# Shaping a nanobody against HypA

An arginine stands in a loop just past one of the target's helices, offering both a positive charge and a long, flat side chain to lean on. Nearby are exposed leucines and an isoleucine, with more charged residues around them. This is the binding site on HypA, a hydrogenase maturation factor from the Terrabacteria group, and the binder is a nanobody of 120 residues. Every structure and outcome here comes from computation rather than measurement.

Target sequence: MHELAITEDILTAALDAARRAGARAIRRLHLMLSSASHIEPETVRLHFTLISRGTPAEGAELVFNTRAVEQVCRHCGRVFTATSDLTCPACGAPALPEPADHEMTLEDIDVDVPAERS

Starting nanobody: EVQLVESGGGLVQAGGSLRLSCAASGFSISNSNAYWYRQAPGKEREWVAAIDSSGSTDYADSVKGRFTISRDNSKNTVYLQMNSLKPEDTAVYYCNVLYLDEDGSYHRYWGQGTQVTVSS

Predicted complex (target, then binder):
């Protein structure tokens, strides 16, 4: 459910962006993946392949770039990079979960546009 | 009003067959990709099968050779033929359609789901 819903949102955003650019095809999606996210890239690739069939995004490559999410531990004050473990590495206190809309986002797309007339 | 309505679910013994239907109203499936998903209790919804507007199909490995997705554009309906059913196939089955409208905008619709229960 979670990865499927996020993948649907990403596809919709990519299709809308390609339409605004006048593109005939999407070659690549650049996705930001939060270091604190539980999202599995392989699951996203599977869903994307299937829901993009018959659209300009079919066959597009997904590129995942991890963004380090820094938090300040509310218990010990340590600044740390949050991971999916959601714990402070210094003291073990719970870290904050990533908001759902920040777990994975579409950063950019690479597209094909119609060739110029010659 | 746009609707997708699944039907054909039920209780069946292992090794049996069921045929699910997904009837669309309020739009034409001709310019649509159609999908079947399923969700067992306590599990994530998973993809089962896909058919695009050209009739090209694909299947999850767990159902390949046993399930067949098809479409009938004249009846505005998508089907899932499920043969050699196993208890592991027990789930709510959902129809999903990605529709391209006349303005070039994509719309995604979900059906309400139909229960399939396979007894051992």

Numbering runs sequentially along each chain, with no antibody scheme. In the starting model, the binder's CDR1 and CDR2 loops meet target I51 and R53, the arginine above. CDR3 reaches target E8, L15 and R19, while framework residues cover target M1, L4 and L50. All swaps are in the binder, and each mutant is built on and compared with the working design, the best one so far.

## The helical face and its flanking loops

How would you describe the predicted impact of Y35I with R108K on binding?

Result: Negative, most likely, so the starting design stays. Binder Y35, in CDR1, rests on target I51 and hydrogen-bonds to its backbone, while R108, in CDR3, lies against target E8. The mutant yields no reliable bound model. Isoleucine lacks tyrosine's ring and hydroxyl, but either swap could be responsible.

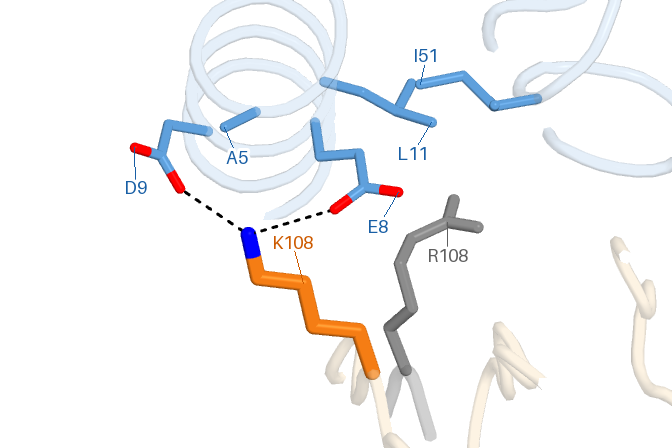
R108K near target E8, L11 and I51, with the old side chain gray, the new one orange and target residues blue. The close-ups each come from a single predicted structure, whose polar contacts are dashed; the text counts only contacts that most of the models share.

Should you expect S105Y with Y106W to boost binding?

Result: Yes, a boost is predicted, and this mutant becomes the working design. In CDR3, S105 only grazes target R19, whereas Y105 lies against it. W106 keeps the old contact with target L15 and extends to T55 and P56. Larger rings plausibly cover more surface, though the credit cannot be divided. Elsewhere, binder Y37 gains hydrogen bonds to target E8 and H47, while S56 loses its backbone bond to target R53 and W110 leaves target L4.

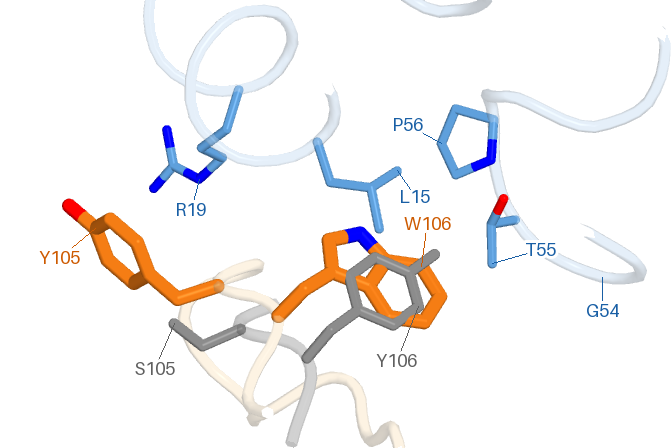
S105Y and Y106W near target L15, R19, T55 and P56.

Suppose someone swaps in S56D and D58K. Would that be an upgrade for binding?

Result: No, a large predicted downgrade. In CDR2, S56 skims target R53 and D58 rests on target L50. No dependable complex emerges for the mutant. A lysine near R53 might be repelled, but the two swaps are not separated here.

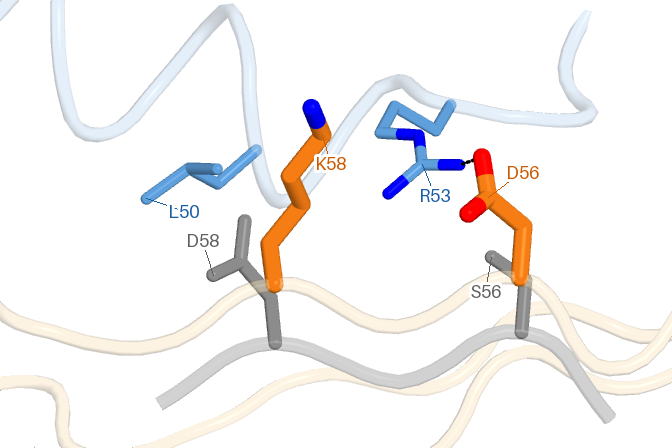
S56D and D58K near target L50 and R53.

Is a colleague right to think that Y35S binds more poorly than the working design?

Result: Yes, it is predicted to bind far more poorly. Serine keeps a hydroxyl but holds no lasting contact with the target, apparently being too short to reach I51. Binder W110 also slips off target E8.

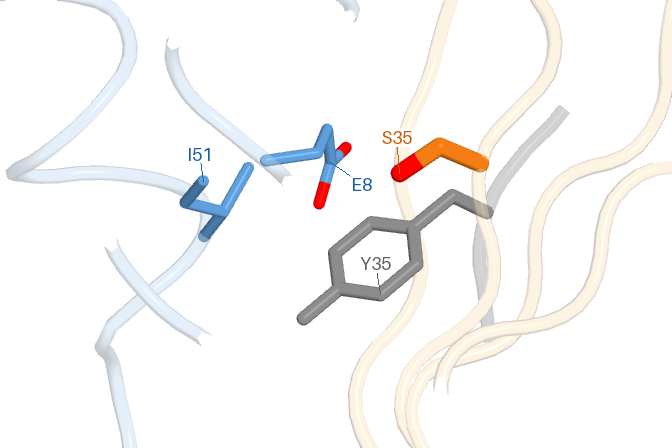
Y35S near target E8 and I51.

Tighter or looser binding after W106F with H107G?

Result: Much looser, by prediction. Binder W106 spans target L15, T55 and P56, while H107 has no stable contact. The mutant cannot be placed with confidence. The smaller ring may cover too little, or glycine may make CDR3 too flexible.

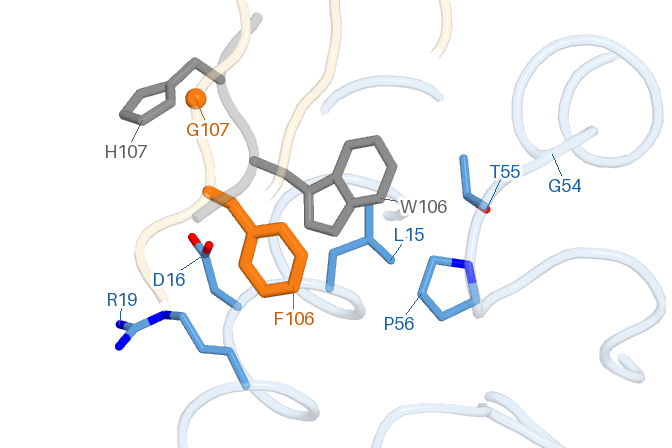
W106F and H107G near target L15, R19, T55 and P56.

## Around target L50, I51 and R53

After Y35M, does the binder hold the target more or less avidly?

Result: Far less avidly, the model suggests. Methionine still touches target I51, but the hydrogen bond to its backbone is gone. A flexible hydrophobic chain seems a poor substitute for a broad, rigid ring.

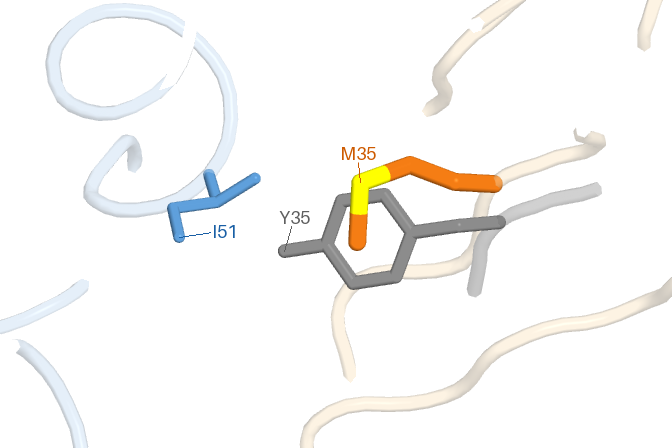
Y35M beside target I51.

What impact on binding would you predict for T57W with R108Y?

Result: Negative, most likely, and neither swap is kept. Binder position 57, in CDR2, hardly meets target R53 with either side chain. Y108 keeps the contact with target E8, adds L11 and I51, and hydrogen-bonds to the I51 backbone. Binder Y35, R45 and Y105 gain contacts too, while Y37 loses its bonds to target E8 and H47. These mixed changes do not clearly explain the decline.

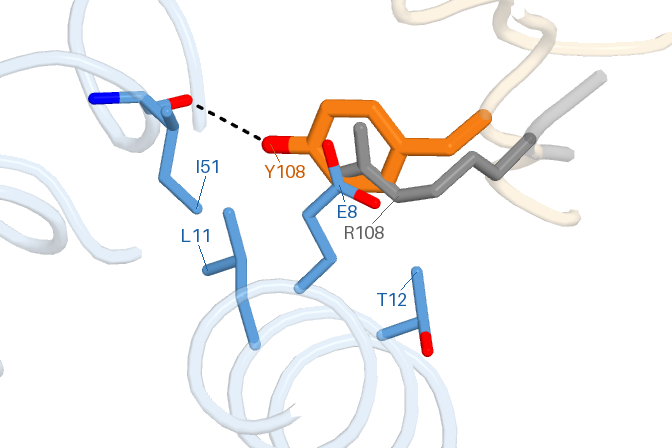
R108Y near target E8, L11, T12 and I51.

Should you expect Y35G to strengthen binding?

Result: No, expect a steep decline. Glycine removes the whole side chain that lies on target I51 and bonds to its backbone, and no trustworthy bound arrangement is found. With serine and methionine, this single swap marks binder Y35 as a likely anchor.

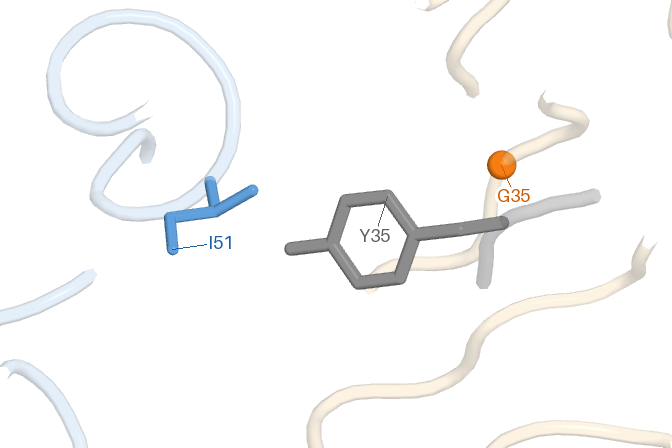
Y35G beside target I51.

Would swapping in D52Q and D58N be an upgrade?

Result: No, a predicted downgrade. Binder D52, in CDR2, only brushes target R53, while Q52 settles against R53 and G54. N58 trades contact with target L50 for packing and a hydrogen bond with R53, and binder A50 also loses target L50. The new contacts may not repay uncovering that leucine or removing negative charge near the arginine.

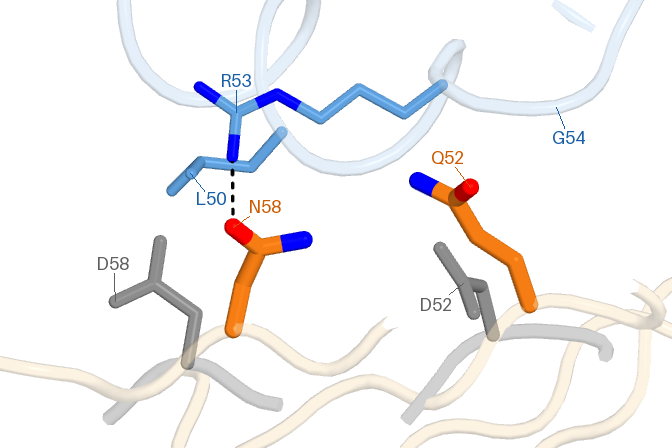
D52Q and D58N near target L50, R53 and G54.

Your colleague thinks Y35F with D103P weakens binding. Is that so?

Result: Yes, the prediction agrees. Binder F35 rests on target L50 and I51 but has no hydroxyl to bond to the I51 backbone. In CDR3, P103 preserves the backbone hydrogen bond that D103 makes to target R19. The missing hydroxyl, the lost charge or proline's stiffness could each contribute.

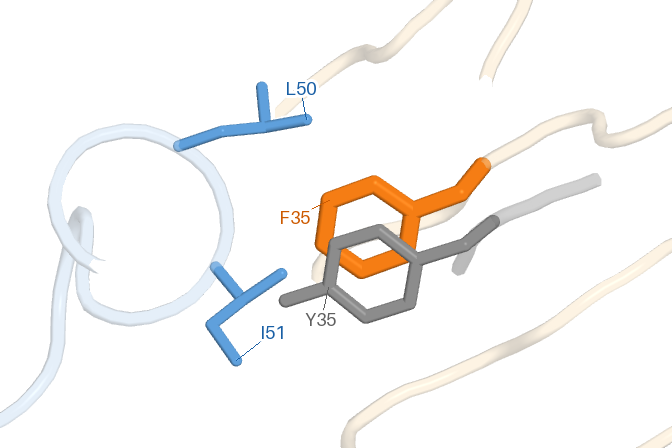
Y35F near target L50 and I51.

Tighter or looser after S56K with D58E?

Result: Neither, really, in the prediction, so the working design stands. Binder E58 keeps the contact with target L50 and is long enough to form a salt bridge with R53. K56 also lies against R53, bringing like charges together. Attraction and repulsion may roughly cancel.

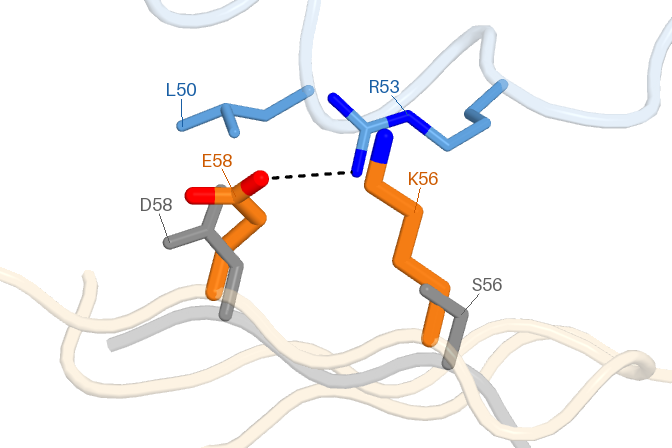
S56K and D58E near target L50 and R53.

## Between the helices and out to target R19

After R108F, is binding more or less avid?

Result: More avid, the model suggests, and F108 joins the working design. Where arginine meets only target E8, phenylalanine also contacts L11, T12 and I51, bridging two helices. Binder Y35 gains target L50, R45 gains M1 and Y105 gains D16, while Y37 gives up its bonds to E8 and H47.

This lone swap suggests that the spot suits a nonpolar ring better than a positive charge, despite the nearby glutamate. Tyrosine makes similar contacts, so its earlier decline may come from its hydroxyl or from the accompanying T57W.

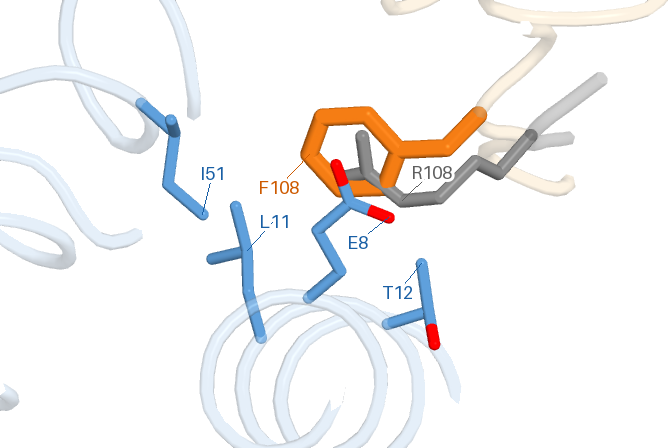
R108F near target E8, L11, T12 and I51.

How would you describe the predicted effect of Y35W with Y105Q?

Result: Negligible, most likely, and the pair is not adopted. Binder W35 still covers target L50 and I51, though without the backbone hydrogen bond. Q105 only grazes target D16 and R19, where Y105 packs against both and bonds to R19. A large ring at 35 may matter more than that position's hydrogen bond, although opposing effects of the swaps could be hidden.

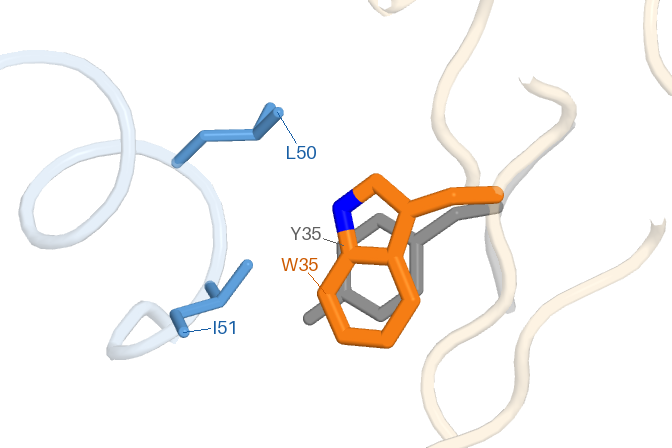
Y35W near target L50 and I51.

Should you expect a boost from Y35R with Y105H?

Result: No, expect a sharp decline. Binder R35 retains both the contact and the backbone bond with target I51, but leaves L50. H105 still engages target R19 but not D16, and binder D103 loses its backbone bond to R19. A charge among hydrophobic side chains is a plausible cost, though not isolated here.

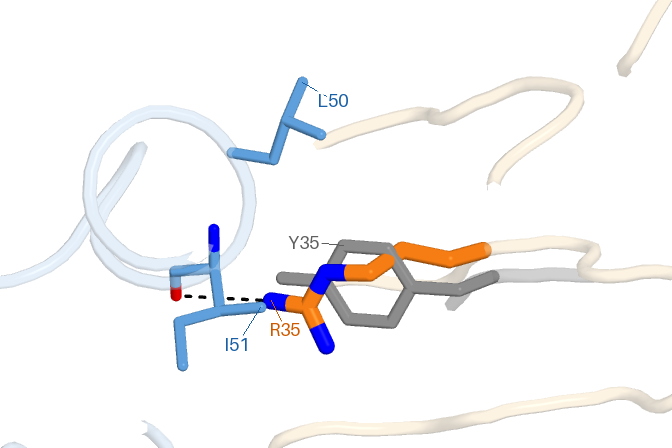
Y35R near target L50 and I51.

Suppose L98V and Y105R go in together. Is that an upgrade?

Result: No, a large predicted downgrade. Binder L98, in CDR3, lightly touches target L11, I51 and T55, and the shorter valine no longer reaches L11. R105 puts a positive charge against target R19, losing tyrosine's hydrogen bond to it and the contact with D16. Binder D103 also loses R19, while Y35 gains a bond to the target L50 backbone. Repulsion may contribute, as may looser packing at 98.

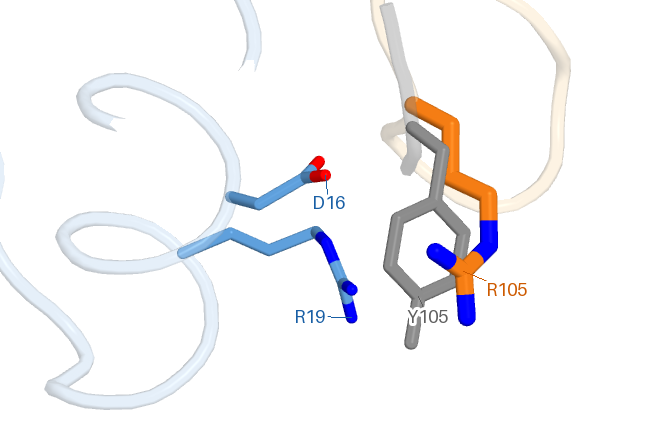
Y105R near target D16 and R19.

## CDR2 and CDR3 on either side of the site

Is it true, as a colleague suspects, that D52W with H107T binds more poorly?

Result: No, it is predicted to bind more strongly, and both swaps enter the working design. Binder D52 has no lasting target contact at this stage, whereas W52 lies on target L50 and R53. A broad ring suits both a leucine and an arginine's flat charged end. The gain comes despite binder D58 losing a salt bridge to R53 and Y105 leaving target D16. Position 107 makes no stable contact before or after, so W52 is the likelier cause, though T107 could help shape CDR3.

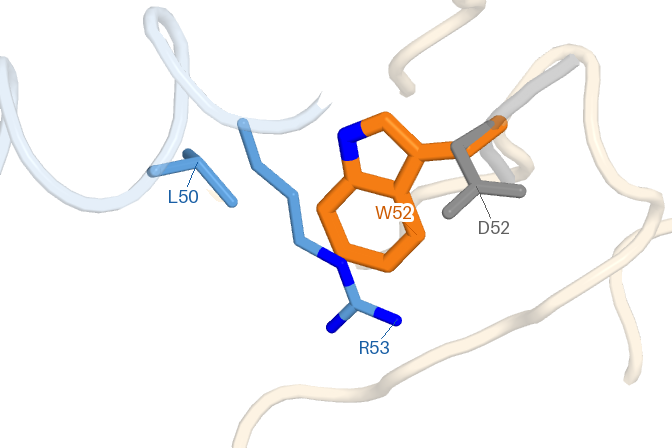
D52W near target L50 and R53.

Tighter or looser with W52F and F108L?

Result: Far looser, by prediction. Binder F52 keeps target R53 but loses L50. L108 keeps target E8 and T12 but loses L11 and I51. Both smaller side chains withdraw from hydrophobic surface, which probably explains the drop, in unknown shares.

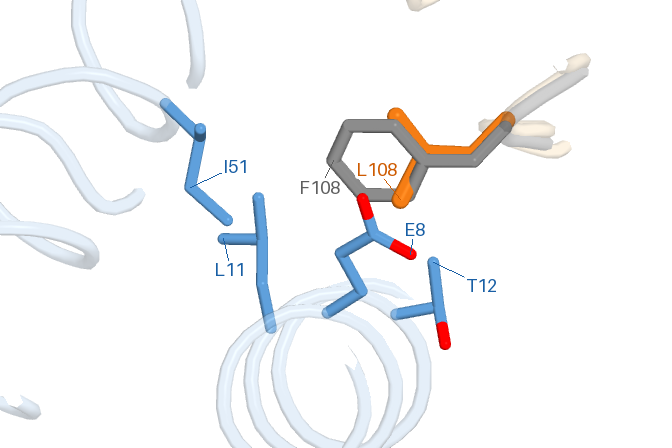
F108L near target E8, L11, T12 and I51.

Does S56D alone make the binder more or less avid?

Result: Apparently neither; predicted binding looks unchanged, and S56 stays. Aspartate turns a glancing contact with target R53 into a salt bridge, perhaps too exposed to water to add much. This casts suspicion on D58K in the earlier pair, though the surrounding design has since changed.

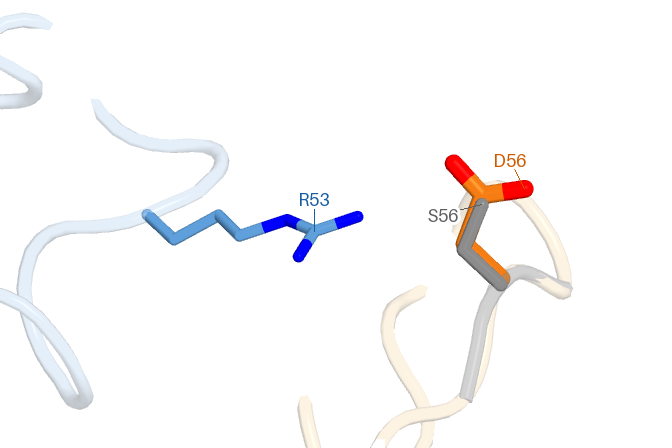
S56D beside target R53.

What is the predicted impact of W52V with N96Y?

Result: Strongly negative, most likely, so both are dropped. Binder V52 touches target R53 but not L50. At the base of CDR3, Y96 packs against and hydrogen-bonds to target E8, which N96 scarcely reaches, while binder W110 loses E8. New polar links, from binder Y35 to the target L50 backbone and from D58 to R53, apparently do not compensate. Either the smaller residue at 52 or crowding near E8 could be the cause.

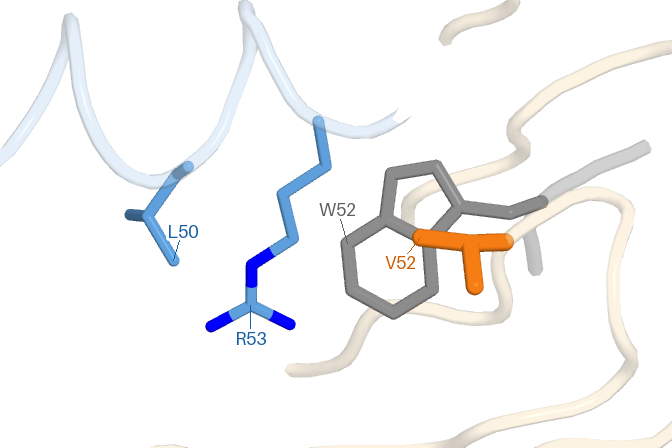
W52V near target L50 and R53.

## What HypA asks of a binder

The best design overall carries D52W, S105Y, Y106W, H107T and R108F. It is predicted to bind far better than the start, and its interface is modelled with confidence.

Final nanobody: EVQLVESGGGLVQAGGSLRLSCAASGFSISNSNAYWYRQAPGKEREWVAAIWSSGSTDYADSVKGRFTISRDNSKNTVYLQMNSLKPEDTAVYYCNVLYLDEDGYWTFYWGQGTQVTVSS

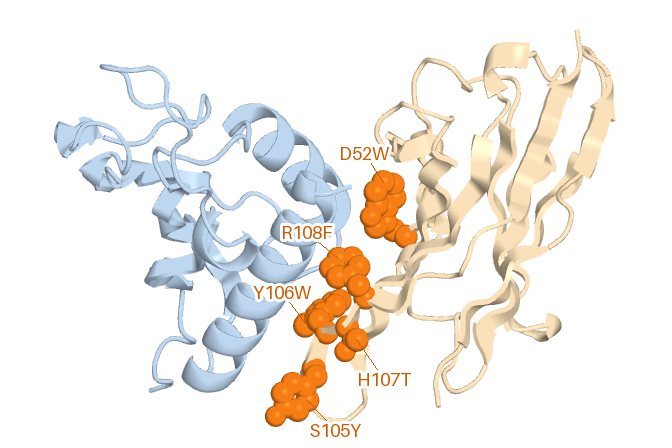
The whole final complex, with the target pale blue, the binder pale orange and side chains that differ from the start as orange spheres.

The predictions favor aromatic side chains spread over the target's hydrophobic patches. Binder position 35 wants a large ring on target L50 and I51: tyrosine serves, and tryptophan is tolerated in one pairing. Position 108 favors phenylalanine across target E8, L11, T12 and I51, the clearest gain from a single swap. With support only from paired swaps, the predictions also favor W52 on target L50 and R53, W106 on L15, T55 and P56, and Y105 against R19.

Around this core, binder N33 bonds to the target R53 backbone and D103 uses its own backbone to bond to R19. Framework residues Y37, R45, W47 and W110 cover target L4, M1, L50 and E8, though their importance is untested.

The predictions argue against small or flexible residues at 35 and, less directly, against shrinking the rings at 52, 106 and 108. Positive charges at 35, 58 or 105 appear only in mutants that fare far worse, always alongside another swap. Extra hydrogen bonds and salt bridges around target R53 bring no predicted gain, so keep the hydrophobic surface covered before adding them.